# Side-chain edits in a minibinder against a Sphingopyxis HotDog domain

Target, an acyl-CoA thioesterase-like N-terminal HotDog domain-containing protein from unclassified Sphingopyxis: MNKPFPTGDILAHSPFAAFLGVEMDESDGAHLYRLVERERLVGNVQLPALHGGAIAAFLELCCAAELARVAGLHTPPRPISINLQYIASAGPVPTFSKPQVRRIGRRVAVVHGEAWQLGPDKPICAAQCEFRI

Starting binder, 85 residues: EDYDTFTGTIKVGDDTYTVKAQVPKELDKDLEEYLKSITKSALMRAWNLLDFGKKDATLTVKVDGKEIDSKEVVVDDNFEVIEKD

Predicted structure:
């Protein structure tokens, strides 16, 4: 019943997280999510720039993983929606996020995530995600 | 307004997942491909996390409220989105 995976370990049980290259670093008590740069994630080879879809997938996955960790979920939360604001193009370098759970209701949770490459004060994309719980 | 608004809807059985994205016009030279990329990624995410037993879905794409595309798709075991004819 409660054995699909340890709380907050959604990334370890997600083949999509492994395919995309998403890791979580919990050093120093921080929960920093990282999208490891990979050539298959480049969408515009002329700039070059990471694929916008890869950034969106990273943010939603991070938000889901952080929600599972914070709320003690033993199964992945079910996505309902994502609302994205793209801010700047993403270079082919590692991308980071520290999602924040905004609300945990009875059936729906709201999580906010921002992605950056040059520091959290310079986000490249912001997302608000809704999950069924 | 200096941005375009994209909306994508992914339907798998009775489940619906919605993507909305605001992209500044100076960042998106290929608007349609950008939106398709976002919705493909959301579909792959839905498959991976929700453990759908059947990977058929209907992908609907809108730009500024106007439907651009609506296709039935399959996500294969390599996370590739394949259009059905």
């Amino acid at each position: 019943m409660n054995k699909p995976f340890p709380t907050g370990d959604i990334l370890a049980h997600s083949p999509f997280a492994a395919f995309l290259g998403v890791e979580m670093d919990e050093s120093d008590g921080a929960h920093l999510y990282r999208l490891v740069e990979r050539e298959r994630l480049v969408g515009n080879v002329q700039l070059p720039a990471l694929h916008g879809g890869a950034i969106a997938a990273f943010l939603e996955l991070c938000c889901a993983a952080e929600l599972a960790r914070v709320a003690g979920l033993h199964t992945p939360p079910r996505p309902i929606s994502i609302n994205l604001q793209y801010i700047a193009s993403a270079g082919p370098v590692p991308t980071f996020s520290k999602p924040q759970v905004r609300r945990i209701g009875r059936r729906v949770a709201v999580v906010h995530g921002e992605a950056w490459q040059l520091g959290p004060d310079k986000p490249i994309c912001a997302a608000q995600c809704e999950f069924r719980i | 307004e200096d941005y375009d608004t994209f909306t994508g809807t992914i339907k798998v059985g009775d489940d619906t997942y919605t993507v909305k994205a605001q992209v500044p016009k100076e960042l998106d030279k290929d608007l349609e491909e950008y939106l398709k990329s976002i919705t493909k990624s959301a579909l792959m995410r839905a498959w991976n996390l929700l453990d759908f037993g059947k990977k058929d879905a209907t992908l609907t794409v809108k730009v500024d409220g106007k439907e651009i595309d609506s296709k039935e798709v399959v996500v294969d075991d390599n996370f590739e989105v394949i259009e059905k004819d």

The site combined a β-strand with neighbouring helices. The binder's second strand paired with target Ile80, Ile82, Leu84 and Tyr86 through backbone hydrogen bonds. Its helix lay across target Phe16, Phe19, His51, Gly53 and Glu60, while binder Phe79 rested against target Pro15, Phe16 and Phe19. All structures and binding outcomes here were computed rather than measured.

## 1. A21N+Q22L

Of the starting design and the A21N+Q22L candidate, the former was predicted to bind far better. Binder Ala21 had fitted against target Leu84 and Tyr86, and the backbone of binder Gln22 had paired with both. The candidate could not be placed reliably. A larger, polar side chain at 21 may have disturbed this hydrophobic fit, but neither edit was tested alone.

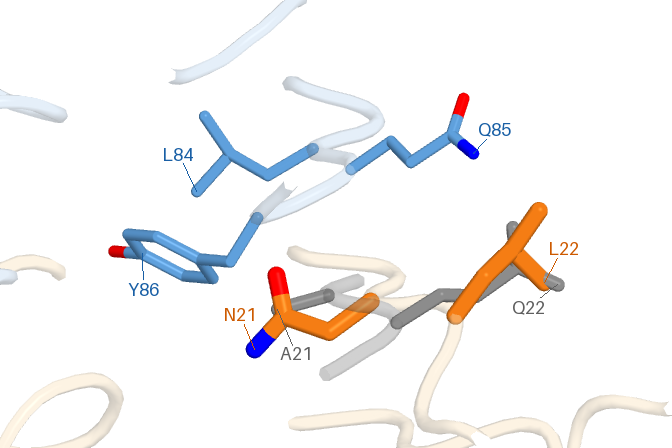
A21N+Q22L beside target Leu84, Gln85 and Tyr86, with old side chains gray, new ones orange and target residues blue. The close-ups each come from a single predicted structure, whose polar contacts are dashed; the text counts only contacts that most of the models share.

## 2. S37P+L50M

S37P+L50M left predicted binding about unchanged and was not kept. Binder Ser37 had hydrogen-bonded to target His51 and the Gly53 backbone, whereas proline, lacking a donor, merely rested on Gly53. Binder Met50 lost the leucine's contacts with target Arg78 and Pro79. These interactions appeared dispensable here.

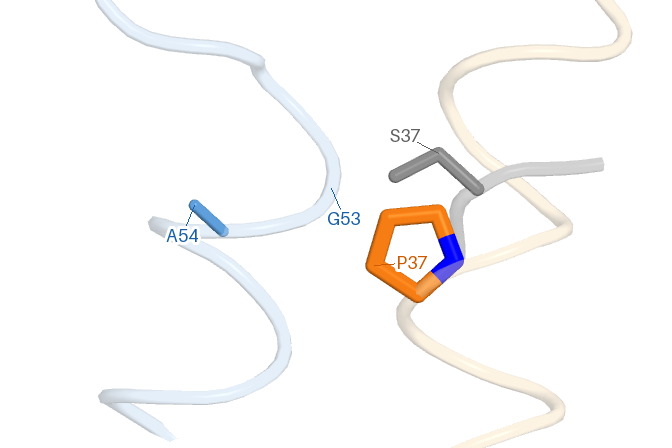
S37P near target Gly53 and Ala54, with the old binder superimposed on the new pose.

## 3. D15Q+S37A

The D15Q+S37A change seemed to make little difference in the model and was set aside. At binder position 15, a salt bridge to target Arg78 became a neutral hydrogen bond. Binder Ala37 still touched target His51 without the serine's hydrogen bonds, again suggesting that the hydroxyl contributed little.

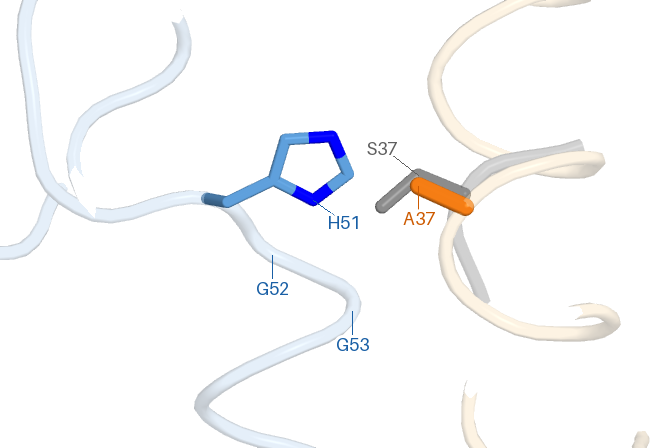
S37A beside target His51, Gly52 and Gly53.

## 4. K20R+A21Y+L50A

Compared with the starting design, the K20R+A21Y+L50A candidate lost predicted affinity and was dropped. Binder Arg20 preserved the strand pairing and Tyr21 still met target Leu84 and Tyr86, but Ala50 no longer reached target Arg78 or Pro79. The binder shifted, losing contacts with target Ala88 and His51. A bulky ring in the alanine's place could have caused that movement.

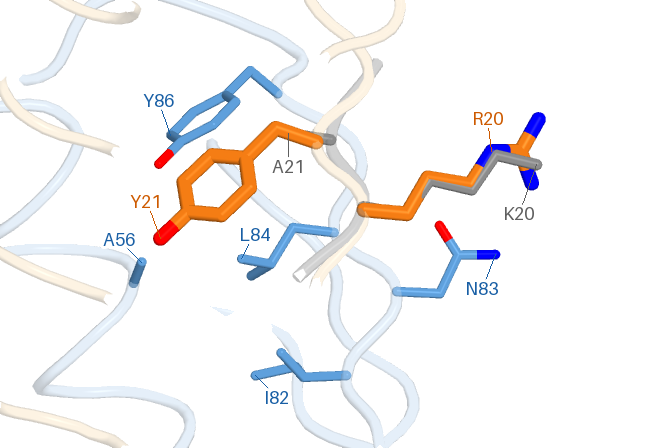
K20R+A21Y among target Ala56, Ile82, Asn83, Leu84 and Tyr86.

## 5. K20N+S41F

K20N+S41F strengthened the predicted interaction, and this candidate became the best design so far. Binder Ser41 had contacted only target Gly53. Phenylalanine gave up the hydrogen bond there but spread across target Leu20, Leu41, His51, Gly53, Ala54 and Ala57, apparently filling a largely hydrophobic hollow. Binder Asn20 kept the strand pairing and added a hydrogen bond to target Asn83, so either edit could have contributed.

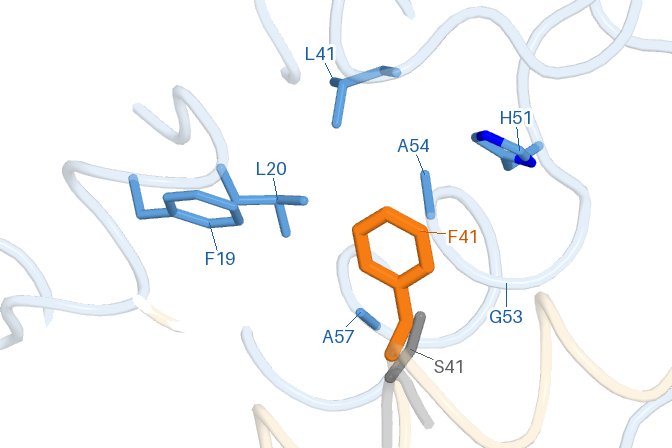
S41F among target Phe19, Leu20, Leu41, His51, Gly53, Ala54 and Ala57.

## 6. R45V+D51G

With R45V+D51G, predicted binding was roughly equal to that of the best design so far, which stayed in place. Binder Val45 gave up the arginine's salt bridge to target Glu60, still touched Phe16, Glu60 and Leu61, and added Ala57. Nonpolar contact may have compensated for the lost charge pair. Binder Asp51 had only grazed target Met1, leaving glycine little to lose.

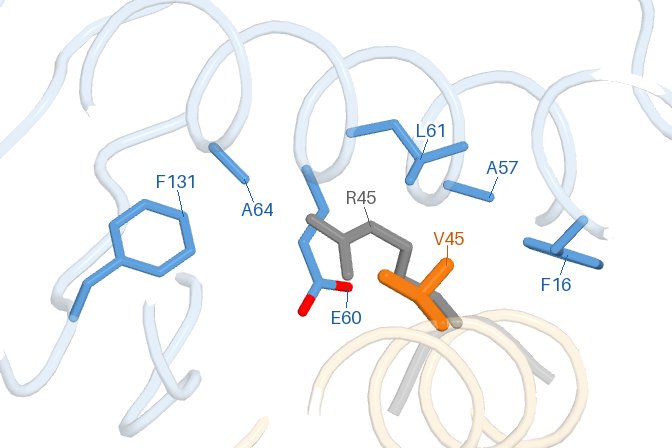
R45V among target Phe16, Ala57, Glu60, Leu61, Ala64 and Phe131.

## 7. Y17D+L27N+F41E

Of the best design so far and the Y17D+L27N+F41E candidate, the candidate was by far the weaker predicted binder and was discarded. Binder Asp17 replaced a ring lying along target Pro79 to Ile82 with a negative charge near target Glu60. Binder Asn27 lost target Ala88 and Ser89, and Glu41 largely vacated the hollow. The pose shifted, plausibly through both charge repulsion and lost hydrophobic burial.

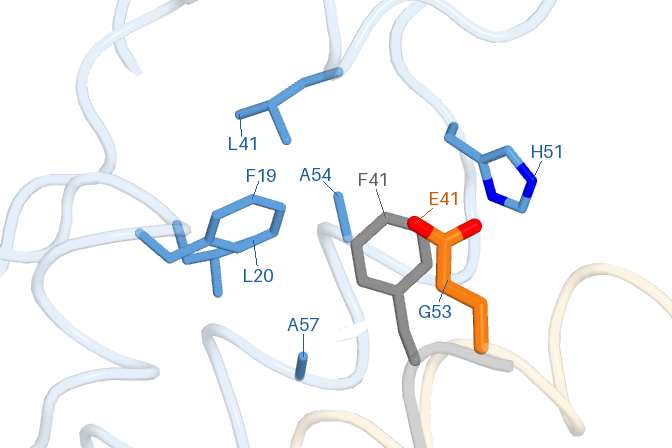
F41E among target Phe19, Leu20, Leu41, His51, Gly53, Ala54 and Ala57.

## 8. F41S+N78D

F41S+N78D weakened predicted binding and was not retained. Binder Ser41 recovered its hydrogen bond to the target Gly53 backbone but otherwise reached only Ala57. Binder Asp78 lost just a faint contact with target Phe19. With Asn20 still present in the binder, the missing ring was the likelier cause.

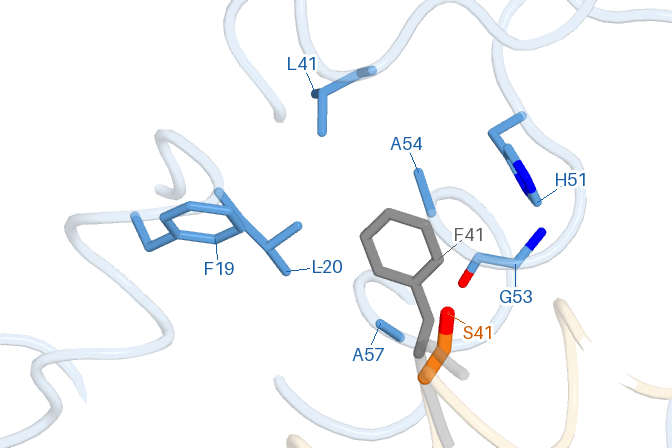
F41S among target Phe19, Leu20, Leu41, His51, Gly53, Ala54 and Ala57.

## 9. L27A+R45K+L49G

The L27A+R45K+L49G change seemed to hurt predicted binding and was dropped. Binder Ala27 fell short of target Ala88 and Ser89, and Gly49 lost target Pro79. Binder Lys45 kept the arginine's packing without its salt bridge. Since valine had shed that bridge with no evident cost, the missing leucines were stronger suspects; glycine also tends to destabilize helices.

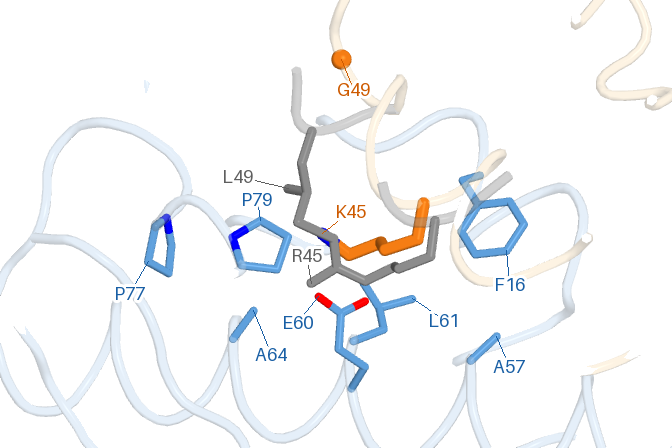
R45K+L49G near target Phe16, Ala57, Glu60, Leu61, Pro77 and Pro79.

## 10. D15Y+R45T

Relative to the best design so far, the D15Y+R45T candidate gained predicted affinity and replaced it. Binder Tyr15 exchanged the salt bridge to target Arg78 for packing against Pro79 and a hydrogen bond to its backbone. Binder Thr45 retained target Phe16, Glu60 and Leu61, and binder Leu49 now reached target Ile10. With both salt bridges gone, shape seemed to matter more here than charge pairing.

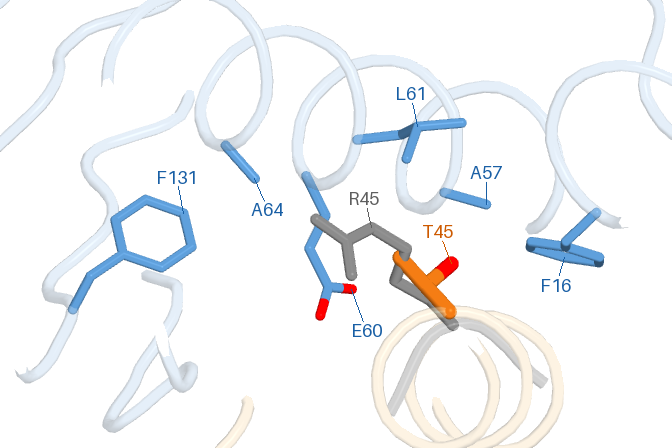
R45T among target Phe16, Ala57, Glu60, Leu61, Ala64 and Phe131.

## 11. D4Y+S37D+N48D

D4Y+S37D+N48D strengthened the modelled interaction, and all three edits were carried forward. Binder Asp48 kept the asparagine's hydrogen bond to target Ser14, packed against that residue, and added a hydrogen bond to the Phe16 backbone. A carboxylate suits the exposed amides at the start of a helix, which could explain the gain. Binder position 4 made no stable target contact before or after, and Asp37 lost the serine's contacts with target Ala49.

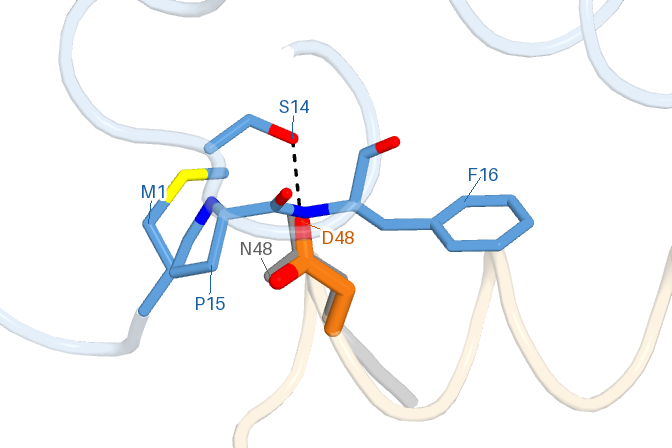
N48D beside target Met1, Ser14, Pro15 and Phe16.

## 12. Y17Q+D56E

With Y17Q+D56E, binding was predicted to surpass that of the best design so far, and both edits were kept. Binder Gln17 retained target Pro79 and Ile80 but lost the tyrosine's contacts with Ser81 and Ile82 and its hydrogen bond to Glu60. Binder position 56 stayed off the interface, while Leu49 regained target Pro79. These contacts did not readily explain the gain.

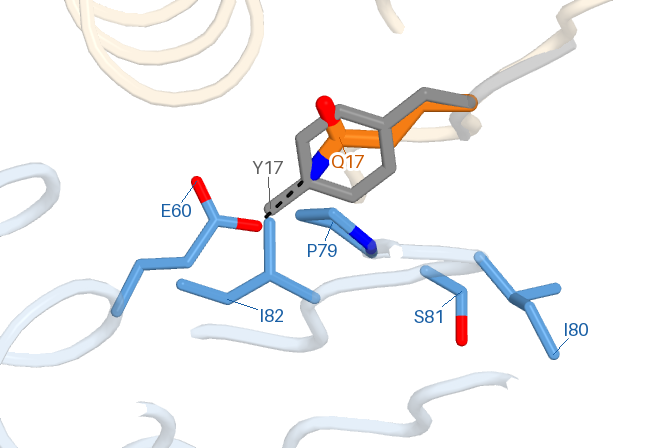
Y17Q near target Glu60, Pro79, Ile80, Ser81 and Ile82.

## 13. T18I+D51G

Between the best design so far and the T18I+D51G candidate, predictions favored neither, so the edits were left out. Binder position 18 bonded to target Ile80 and Ile82 through its backbone, which isoleucine, β-branched like threonine, preserved. Binder position 51 brushed target Met1 and Asn2 either way.

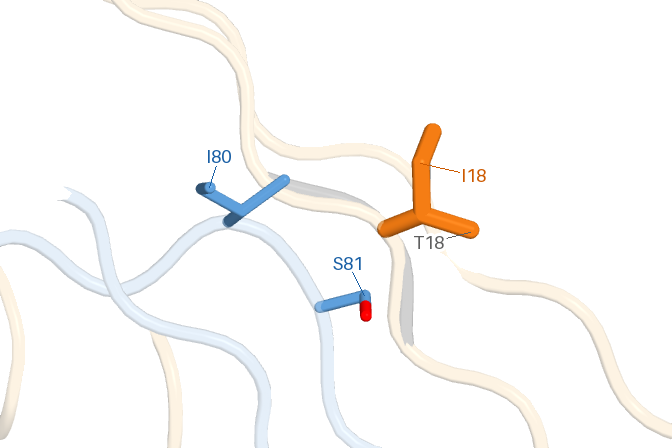
T18I beside target Ile80 and Ser81.

## 14. T18I+M44K+A46K

T18I+M44K+A46K weakened predicted binding and was set aside. Binder Ile18 kept the strand pairing, and Lys44, like methionine, touched target Phe16. Binder Lys46 reached target Pro79 and formed a salt bridge with Glu60, where alanine had made no stable contact. However, binder Asp48 lost its hydrogen bonds to target Met1 and Ser14, suggesting that the lysines had disturbed this end of the helix.

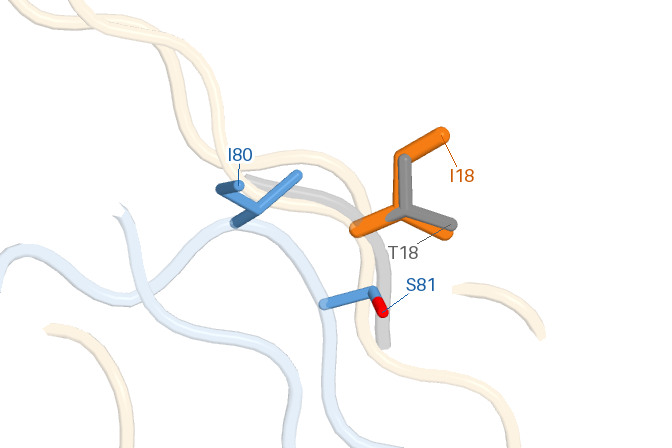
T18I beside target Ile80 and Ser81.

## 15. Q17I+A42N+D51N

The Q17I+A42N+D51N change seemed to hurt predicted affinity and was not adopted. Binder Ile17 kept target Pro79 but lost Ile80. Binder Asn42 skimmed target Ala56, Glu60 and Ile82, whereas alanine had grazed only Glu60, perhaps leaving a polar group confined without a partner. Binder Asn51 gained a hydrogen bond to target Asn2, but Asp48 lost its backbone bond to target Met1.

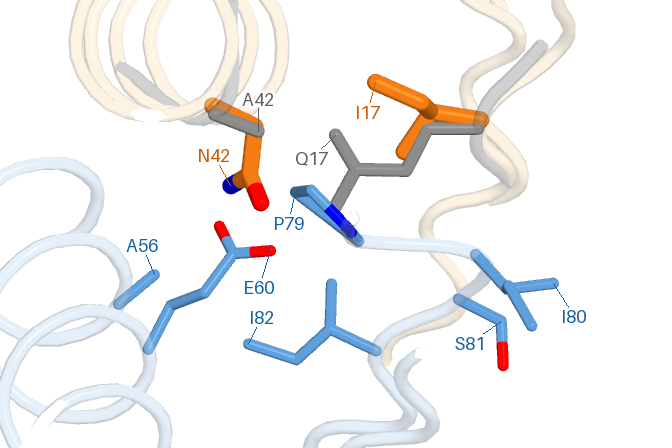
Q17I+A42N among target Ala56, Glu60, Pro79, Ile80, Ser81 and Ile82.

## 16. T18I+Y34F

Against the best design so far, the T18I+Y34F candidate showed essentially no change in predicted affinity and was not kept. Binder Ile18 again maintained the pairing. Binder Phe34 lay against target Gly52 and Tyr86 as tyrosine had, suggesting that the hydroxyl was unnecessary.

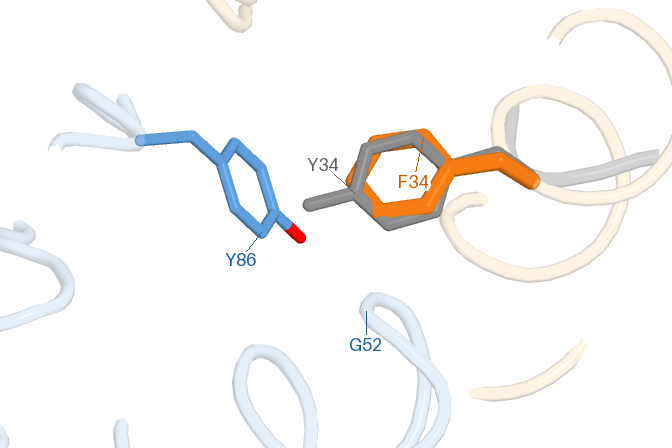
Y34F beside target Gly52 and Tyr86.

## Final design and target preferences

Candidate 12 was the best overall and was predicted to bind far better than the starting design. It carried D4Y+D15Y+Y17Q+K20N+S37D+S41F+R45T+N48D+D56E. In its confidently modelled complex, binder Asp37 did form a hydrogen bond to target His51.

Final binder: EDYYTFTGTIKVGDYTQTVNAQVPKELDKDLEEYLKDITKFALMTAWDLLDFGKKEATLTVKVDGKEIDSKEVVVDDNFEVIEKD

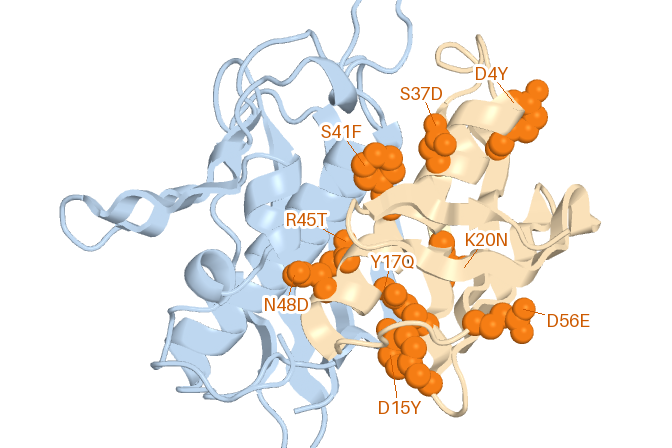
The final complex, with the target pale blue, the binder pale orange and side chains differing from the start as orange spheres.

Although edits were never tested singly, the predictions favored a binder strand whose positions 18, 20 and 22 paired with target Ile80 to Tyr86, with a small residue at 21. Binder Tyr15 and Gln17 suited target Pro79, and Asn20 suited target Asn83. On the binder helix, the favored designs had an aromatic ring at 41 filling the hollow by target Leu20, Gly53 and Ala57, a compact residue at 45 against target Phe16 and Leu61, and aspartate at 48 by target Ser14 and Phe16. They also retained hydrophobic contacts from binder Leu27, Tyr34, Met44, Leu49 and Phe79.

The predictions did not require salt bridges to target Glu60 or Arg78, and tolerated varied side chains at binder position 37. They disfavored combinations that enlarged binder position 21, made 41 small or charged, shortened the leucines at 27 and 49, placed an acid at 17 near target Glu60, or introduced lysines at 44 and 46 or asparagine at 42.